The target is a bacterial type II toxin-antitoxin system HicB family antitoxin.

Target sequence: MLYRIPLVFTPQPEGGYTVTSPVLPELITEGDTLEEANANVRDALDAVLELYAEQRRPLPAGIAVPAQGEVVWSDSLVPCR

Starting minibinder: GPYLSPAFIRAHLARQGPPSISVERILRYLVPEPGSKGRIRKRARAVADDGRRYIVIIIYREDDPRRMVIDIRPEPPQ

Structure prediction before any mutation:
Amino acid sequence: MLYRIPLVFTPQPEGGYTVTSPVLPELITEGDTLEEANANVRDALDAVLELYAEQRRPLPAGIAVPAQGEVVWSDSLVPCR
Amino acid sequence: GPYLSPAFIRAHLARQGPPSISVERILRYLVPEPGSKGRIRKRARAVADDGRRYIVIIIYREDDPRRMVIDIRPEPPQ
Repeated sequence: MLYRIPLVFTPQPEGGYTVTSPVLPELITEGDTLEEANANVRDALDAVLELYAEQRRPLPAGIAVPAQGEVVWSDSLVPCR
Repeated sequence: GPYLSPAFIRAHLARQGPPSISVERILRYLVPEPGSKGRIRKRARAVADDGRRYIVIIIYREDDPRRMVIDIRPEPPQ
């Protein structure tokens, strides 16, 4: 099962990114590089989703759950050479 | 032990929006709970600016407290 969770990467003035989600206000993390920010957001997402399951809460509206076998398009952020 | 940055917590709460709960109240009443997968978990019971009592759960990792999750929910009836 896949959850498509919208993320916002906001550049920090000192370098790096703050990562938030418009559908998961509990999710705020950051990293000093894009790679670090991506790793940190995956860890934070695991913690948020674990909390929802523990509390038996439905996932908020705006989290897409693609049907079995449905094509899922996604984007990647990559550093410029 | 791990240090929770009040500035980072304040920024986290500001991004979440209502209810408004002071960082000082959260830190005052924060108590540890068992965590999972190497995460530290702490819980506080705090009164927000709307006058209601909320349960605040903070989950983070010791080596990088900037990887923080803060959940705020009304205290359930007991």

Every structure and binding effect described here was computed rather than measured.

With Arg15Phe + Arg73Phe, the binder was predicted to grip the target worse than the starting design. In the binder's first helix, Arg15 had rested against target Thr18 and Ile28, while Arg73 on its third strand had touched target Arg57 despite their shared positive charge. Removing that repulsion sounds helpful, but the variant could not be placed reliably on the target, so contacts don't explain the loss. The starting design remained the running best.

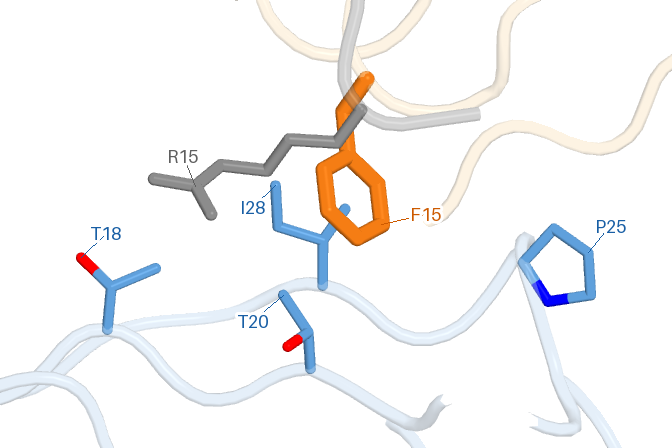
Arg15Phe, with the old side chain in gray, the new one in orange, and target Thr18, Thr20, Pro25 and Ile28 in blue. The close-ups each come from a single predicted structure, whose polar contacts are dashed; the text counts only contacts that most of the models share.

Predicted effect on affinity, Arg15Phe + Ile57Thr + Arg73Phe: beneficial. Binder Phe15 lay against target Thr20 and Ile28, and binder Phe73 met target Arg57 without the charge conflict. The only difference from the previous design was Ile57Thr on the second strand, so it earned the credit in this background. Why is unclear, since threonine touched target Leu51 just as isoleucine had. All three substitutions were carried forward.

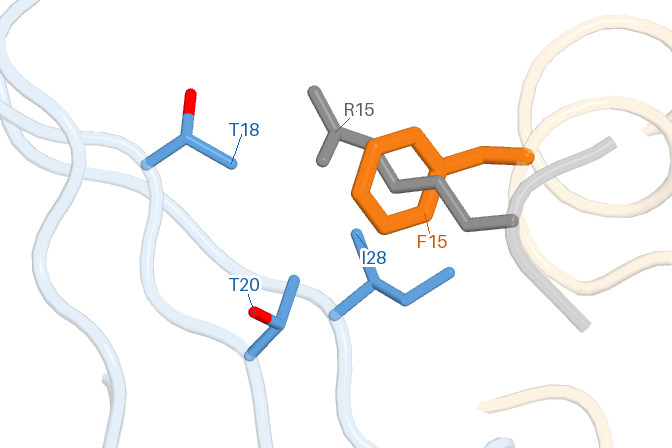
Arg15Phe beside target Thr18, Thr20 and Ile28.

Let's talk about Pro32Glu + Asp71Thr. The pair badly hurt predicted binding and was dropped. Binder Pro32, in a loop, had made no lasting target contact. Binder Asp71, on the third strand, had touched target Leu51 and formed a salt bridge with target Arg57, though it also sat near the target's acidic Glu26. No dependable binding mode emerged, and the effect of changing that site could not be separated from that of losing a loop-stiffening proline.

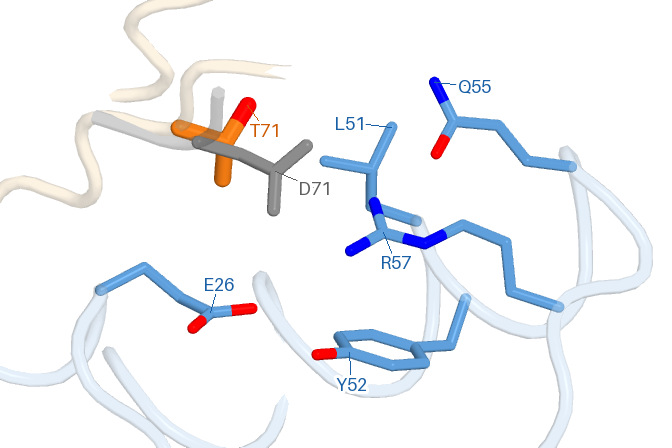
Asp71Thr overlaid on the earlier design's pose, near target Glu26, Leu51 and Arg57.

Arg67Lys + Asp71Arg + Phe73Tyr appeared highly detrimental to modelled binding, and none was kept. The binder's loop residue Arg67 had hydrogen-bonded to target Asn40, a contact the shorter lysine might not reproduce. Arginine at binder position 71 would face target Arg57 with a like charge, while the tyrosine added a hydroxyl in the same area. Repulsion is a plausible contributor, but the variant's placement was too uncertain to confirm it.

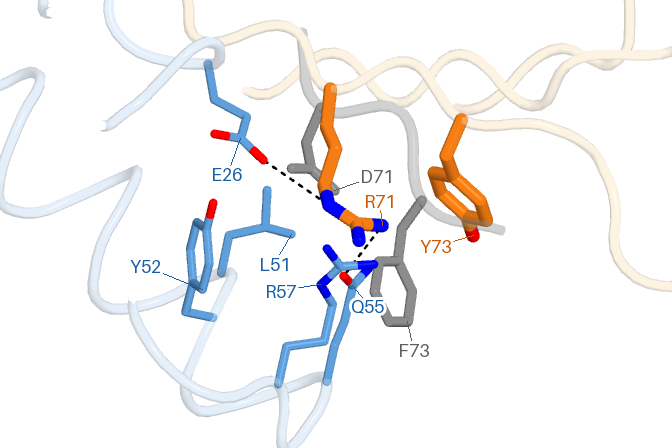
Asp71Arg + Phe73Tyr among target Glu26, Leu51, Tyr52, Gln55 and Arg57.

With Arg39Val + Arg41Ala + Ile70Asn, the binder was predicted to grip far worse, leaving the running best unchanged. Its loop residue Arg39 had formed salt bridges with target Asp43, Asp46 and Glu50, and its first-strand Arg41 with target Glu50 and Glu54. Binder Ile70 had only grazed target Glu26. Valine and alanine cannot pair with an acidic helix face, which may be why no convincing complex formed.

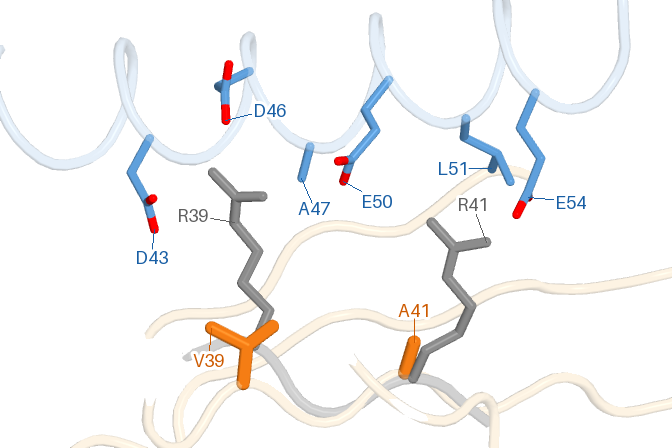
Arg39Val + Arg41Ala overlaid on the earlier pose, with target Asp43, Asp46, Glu50 and Glu54.

Expected effect on affinity, Gln16Met + Arg66Gln: beneficial. In the binder's first helix, Gln16 had leaned on target Pro25 and Glu26, whereas methionine merely brushed those residues and target Ile28. The binder's loop residue Arg66 had contacted target Glu30 and paired with target Asp32, while glutamine found no steady partner. Binder Asp71 regained contact with target Glu26, but the contacts offer no clear explanation for the gain. This design became the running best.

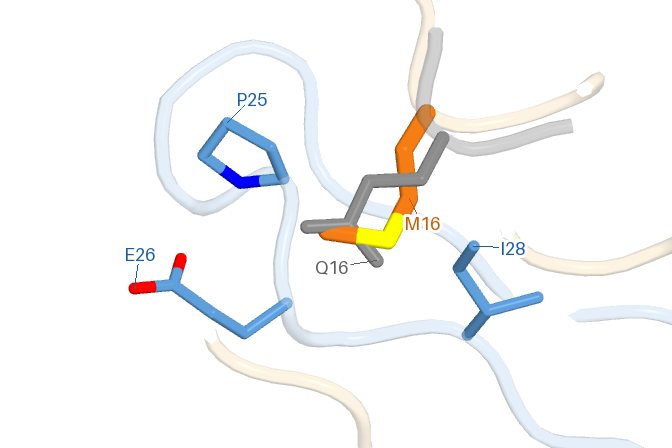
Gln16Met beside target Pro25, Glu26 and Ile28.

Consider Arg39Ser + Arg67Ser + Phe73Met. These severely hurt computed binding, gave no trustworthy placement and were discarded. Binder Arg39 had engaged target Asp43, Asp46 and Glu50, and binder Arg67 had reached target Thr29, Asn40 and Asp43. Short, neutral serines would supply neither the reach nor the charge. The aromatic ring against target Arg57 went too, so the blame cannot be assigned to one position.

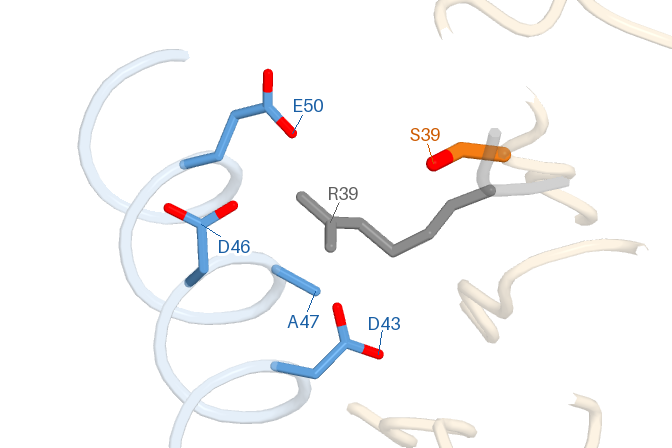
Arg39Ser overlaid on the earlier pose, with target Asp43, Asp46, Ala47 and Glu50.

Arg43Glu + Arg61Glu + Asp71Asn appeared strongly detrimental to predicted binding, so the running best stood. Binder Arg43, on the first strand, had paired with target Glu54, and binder Arg61, in a loop, with target Asp43. Reversing those charges would set acid against acid, and asparagine could not keep the salt bridge to target Arg57. The new contacts were unresolved, but repulsion from the target helix is a reasonable inference.

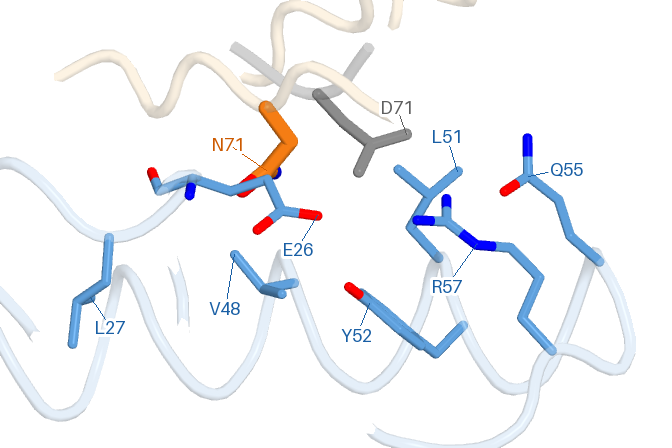
Asp71Asn overlaid on the earlier pose, near target Glu26, Leu51 and Arg57.

With Arg67Gln + Phe73Tyr, the binder's modelled grip was worse. Its Gln67 hydrogen-bonded to target Thr29 and the backbone of target Glu30, but gave up arginine's hydrogen bond to target Asn40 and salt bridge to target Asp43. Binder Tyr73 lay against target Arg57 as phenylalanine had. That suggests a poor trade at position 67, although the added hydroxyl was not tested alone. Neither substitution was retained.

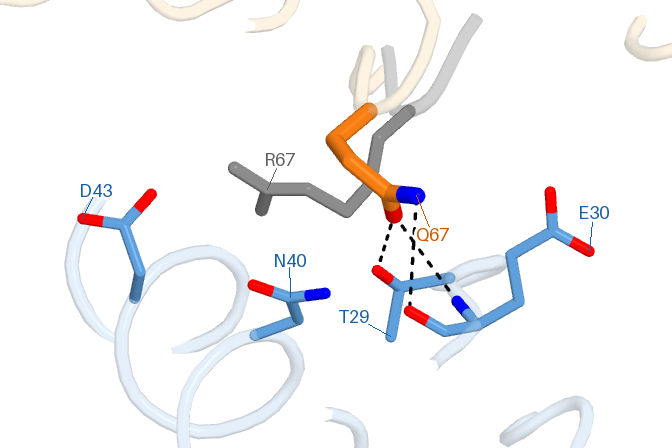
Arg67Gln with target Thr29, Glu30, Asn40 and Asp43.

Computed effect on affinity, Phe15Arg + Thr57Ile + Phe73Arg: very detrimental. Restoring these starting residues removed the binder's rings from target Thr20, Ile28 and Arg57, and undid the helpful threonine beside target Leu51. The complex became uncertain. The result supported the value of the earlier trio as a group, and it stayed in the running best.

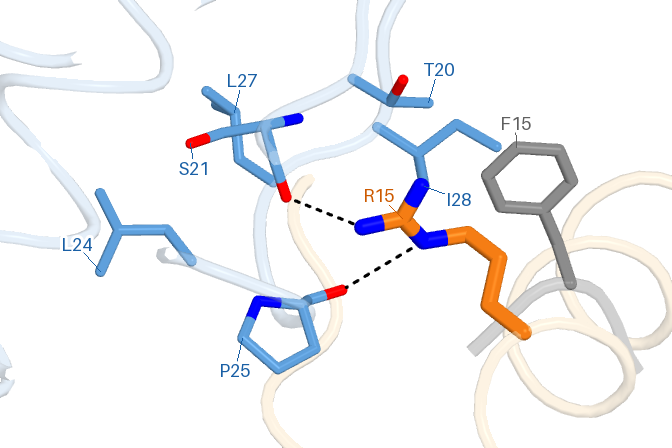
Phe15Arg near target Thr20, Pro25 and Ile28.

Let's talk about Lys37His + Val69Met. This design sharply reduced predicted binding and was set aside. The binder's loop residue Lys37 had paired with target Asp46, a role that a mostly neutral histidine would fill poorly. Its third-strand Val69 had nestled against target Ala44 and Val48, where methionine may be too long. Without a reliable bound structure, lost charge and crowding both remained possible.

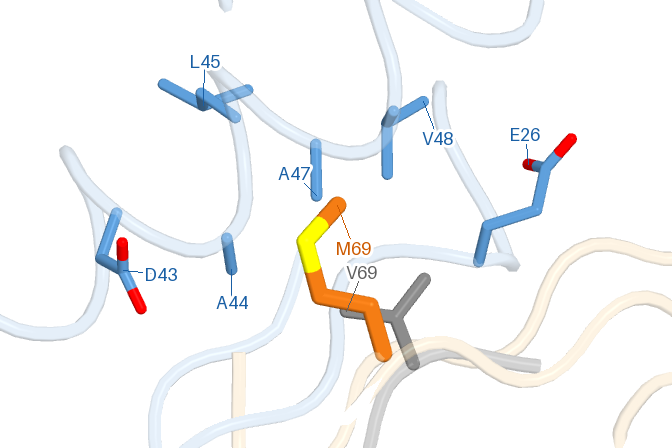
Val69Met overlaid on the earlier pose, with target Ala44, Ala47 and Val48.

Ser36Asn + Arg67Lys + Phe73Val appeared very harmful to modelled binding and went no further. Binder Ser36, in a loop, had hydrogen-bonded to target Glu50. Lysine kept the charge at binder position 67 but lacked the broad guanidinium group suited to engaging target Asn40 and Asp43 together, and valine offered target Arg57 less surface than a ring. Any of these could have mattered, as the variant found no well-defined position.

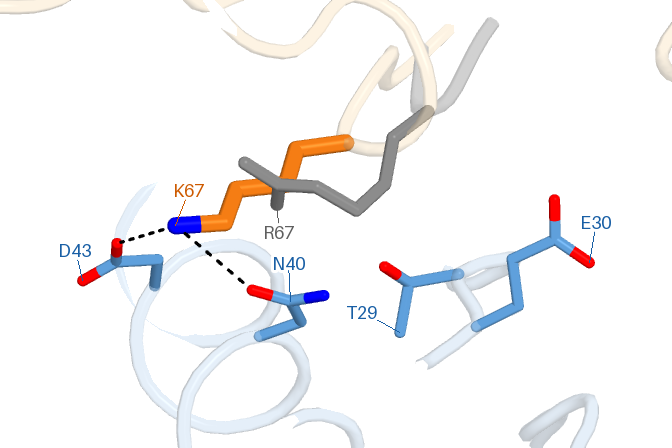
Arg67Lys with target Thr29, Glu30, Asn40 and Asp43.

With Phe15Val + Asp71Glu + Phe73Met, the binder was expected to grip much worse, and the running best held. Both interface phenylalanines were replaced, probably reducing coverage of target Thr20, Ile28 and Arg57. Glutamate lengthened the side chain at binder position 71 while keeping a negative charge near target Glu26. These readings rest on the old contacts, because the new arrangement was unreliable.

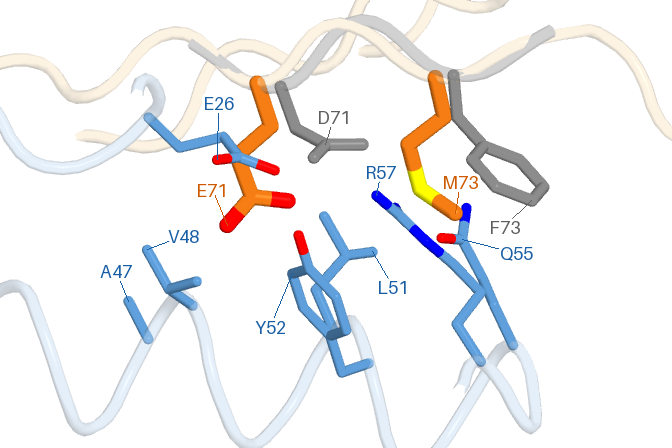
Asp71Glu + Phe73Met overlaid on the earlier pose, near target Glu26, Leu51, Tyr52 and Arg57.

Predicted effect on affinity, Arg41Asp + Thr57Tyr + Ile70Asn: severely detrimental. Aspartate put a negative charge where binder Arg41 had paired with target Glu54, and tyrosine brought a bulky ring where threonine had fitted against target Leu51. Binder Ile70 had hardly reached the target, though asparagine might have unsettled its strand. No credible complex was available to distinguish these ideas, and all three substitutions were dropped.

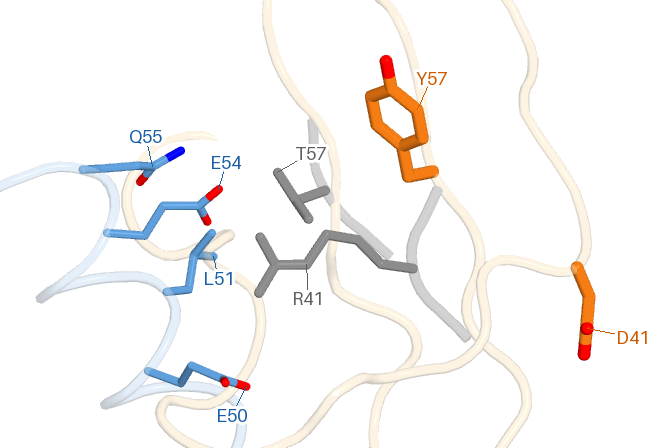
Arg41Asp + Thr57Tyr overlaid on the earlier pose, with target Glu50, Leu51, Glu54 and Gln55.

Now take Arg39Lys + Asp71Pro. The pair greatly hurt computed binding, left the binder's placement in doubt and was not kept. Lysine preserved the charge but may not span target Asp43, Asp46 and Glu50 as arginine had. Proline, which lacks a backbone amide hydrogen, could have distorted the binder's third strand where it met target Leu51 and Arg57. This design therefore did not show whether lysine alone would be tolerated.

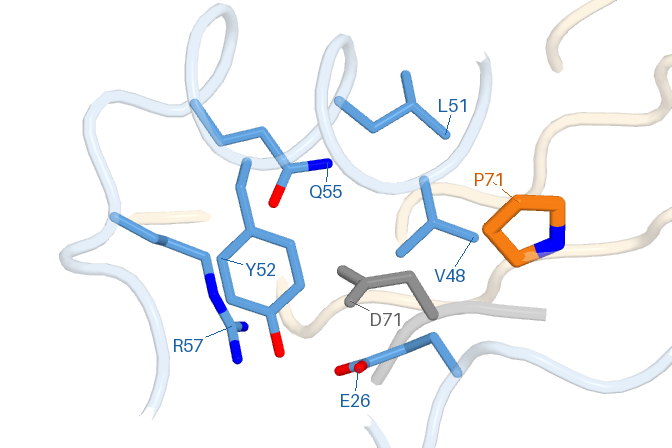
Asp71Pro near target Glu26, Val48, Leu51 and Arg57.

Met16Gln + Arg61Tyr + Asp71Thr appeared highly beneficial to predicted binding, and the design became the running best. The restored binder Gln16 settled against target Pro25, Glu26 and Ile28, which methionine had only skimmed. Binder Tyr61 replaced a salt bridge to target Asp43 with a hydrogen bond and close packing. Binder Thr71 still touched target Glu26 and Leu51, losing the salt bridge to target Arg57 but also the charge conflict with target Glu26.

Nearby, binder Phe73 gained contact with target Tyr52 and Gln55, and the backbone of binder Pro74 hydrogen-bonded to target Arg57, while binder Ser36 lost its bond to target Glu50. A neutral, strand-friendly threonine may have let this edge seat better. Yet Asp71Thr had fared very poorly alongside Pro32Glu in an earlier background, so it cannot be credited alone.

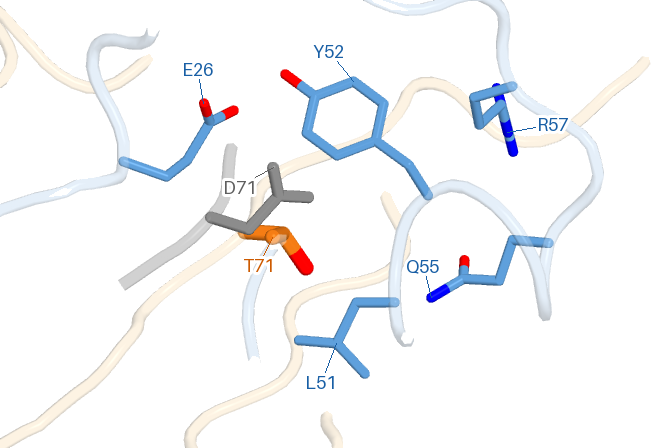
Asp71Thr among target Glu26, Leu51, Tyr52, Gln55 and Arg57.

With Phe15Asn + Arg41Met + Thr57Val, the binder was predicted to grip far worse, and the substitutions were discarded. Asparagine removed the ring lying on target Thr18 and Ile28, and methionine could not maintain salt bridges to target Glu50 and Glu54. Valine kept threonine's shape beside target Leu51 but lacked its hydroxyl. Each loss could have contributed, and no dependable bound arrangement emerged.

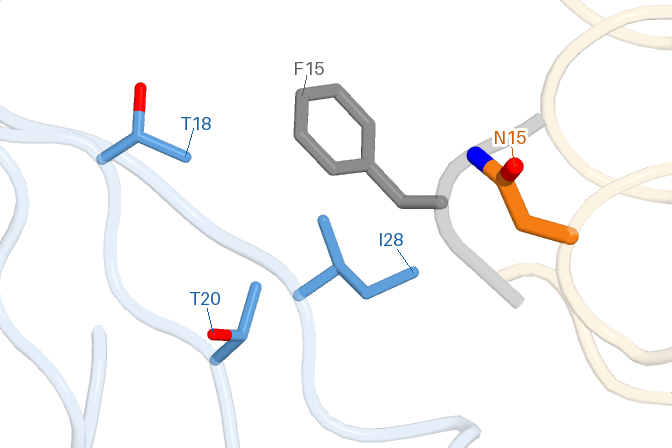
Phe15Asn overlaid on the earlier pose, with target Thr18, Thr20 and Ile28.

The best design overall carried Arg15Phe + Ile57Thr + Arg61Tyr + Arg66Gln + Asp71Thr + Arg73Phe. It had a confidently modelled interface and was predicted to bind far better than the start.

Final sequence: GPYLSPAFIRAHLAFQGPPSISVERILRYLVPEPGSKGRIRKRARAVADDGRRYIVTIIYYEDDPQRMVITIFPEPPQ

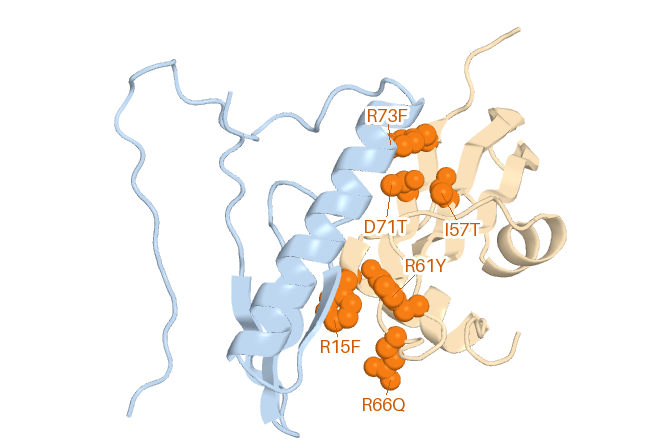
The final complex, with the target in pale blue, the binder in pale orange and side chains that differ from the start as orange spheres.

The predictions favor a binder that meets the target's acidic helix face (Asp43, Asp46, Glu50 and Glu54) with long, positive side chains: Lys37 and arginines at binder positions 39, 41, 43 and 67. Neutral residues can serve elsewhere, with binder Tyr61 hydrogen-bonding to target Asp43 and glutamine sufficing at binder position 66. Over the target's nonpolar Ala44, Ala47, Val48 and Leu51, they favor compact, branched side chains, namely binder Thr57, Ile59, Val69 and Thr71. On the flanks, they favor binder His12, Phe15 and Gln16 around target Ile28, and binder Phe73 against target Tyr52, Gln55 and Arg57, bearing in mind that the phenylalanines helped only once binder Thr57 was present.

They argue against neutralizing or reversing the binder's basic cluster, putting larger residues at its positions 57 or 69, giving up its flanking rings, or placing arginine, glutamate or proline at its position 71. Because those substitutions came in groups, the overall pattern is better supported than any rule about a single residue.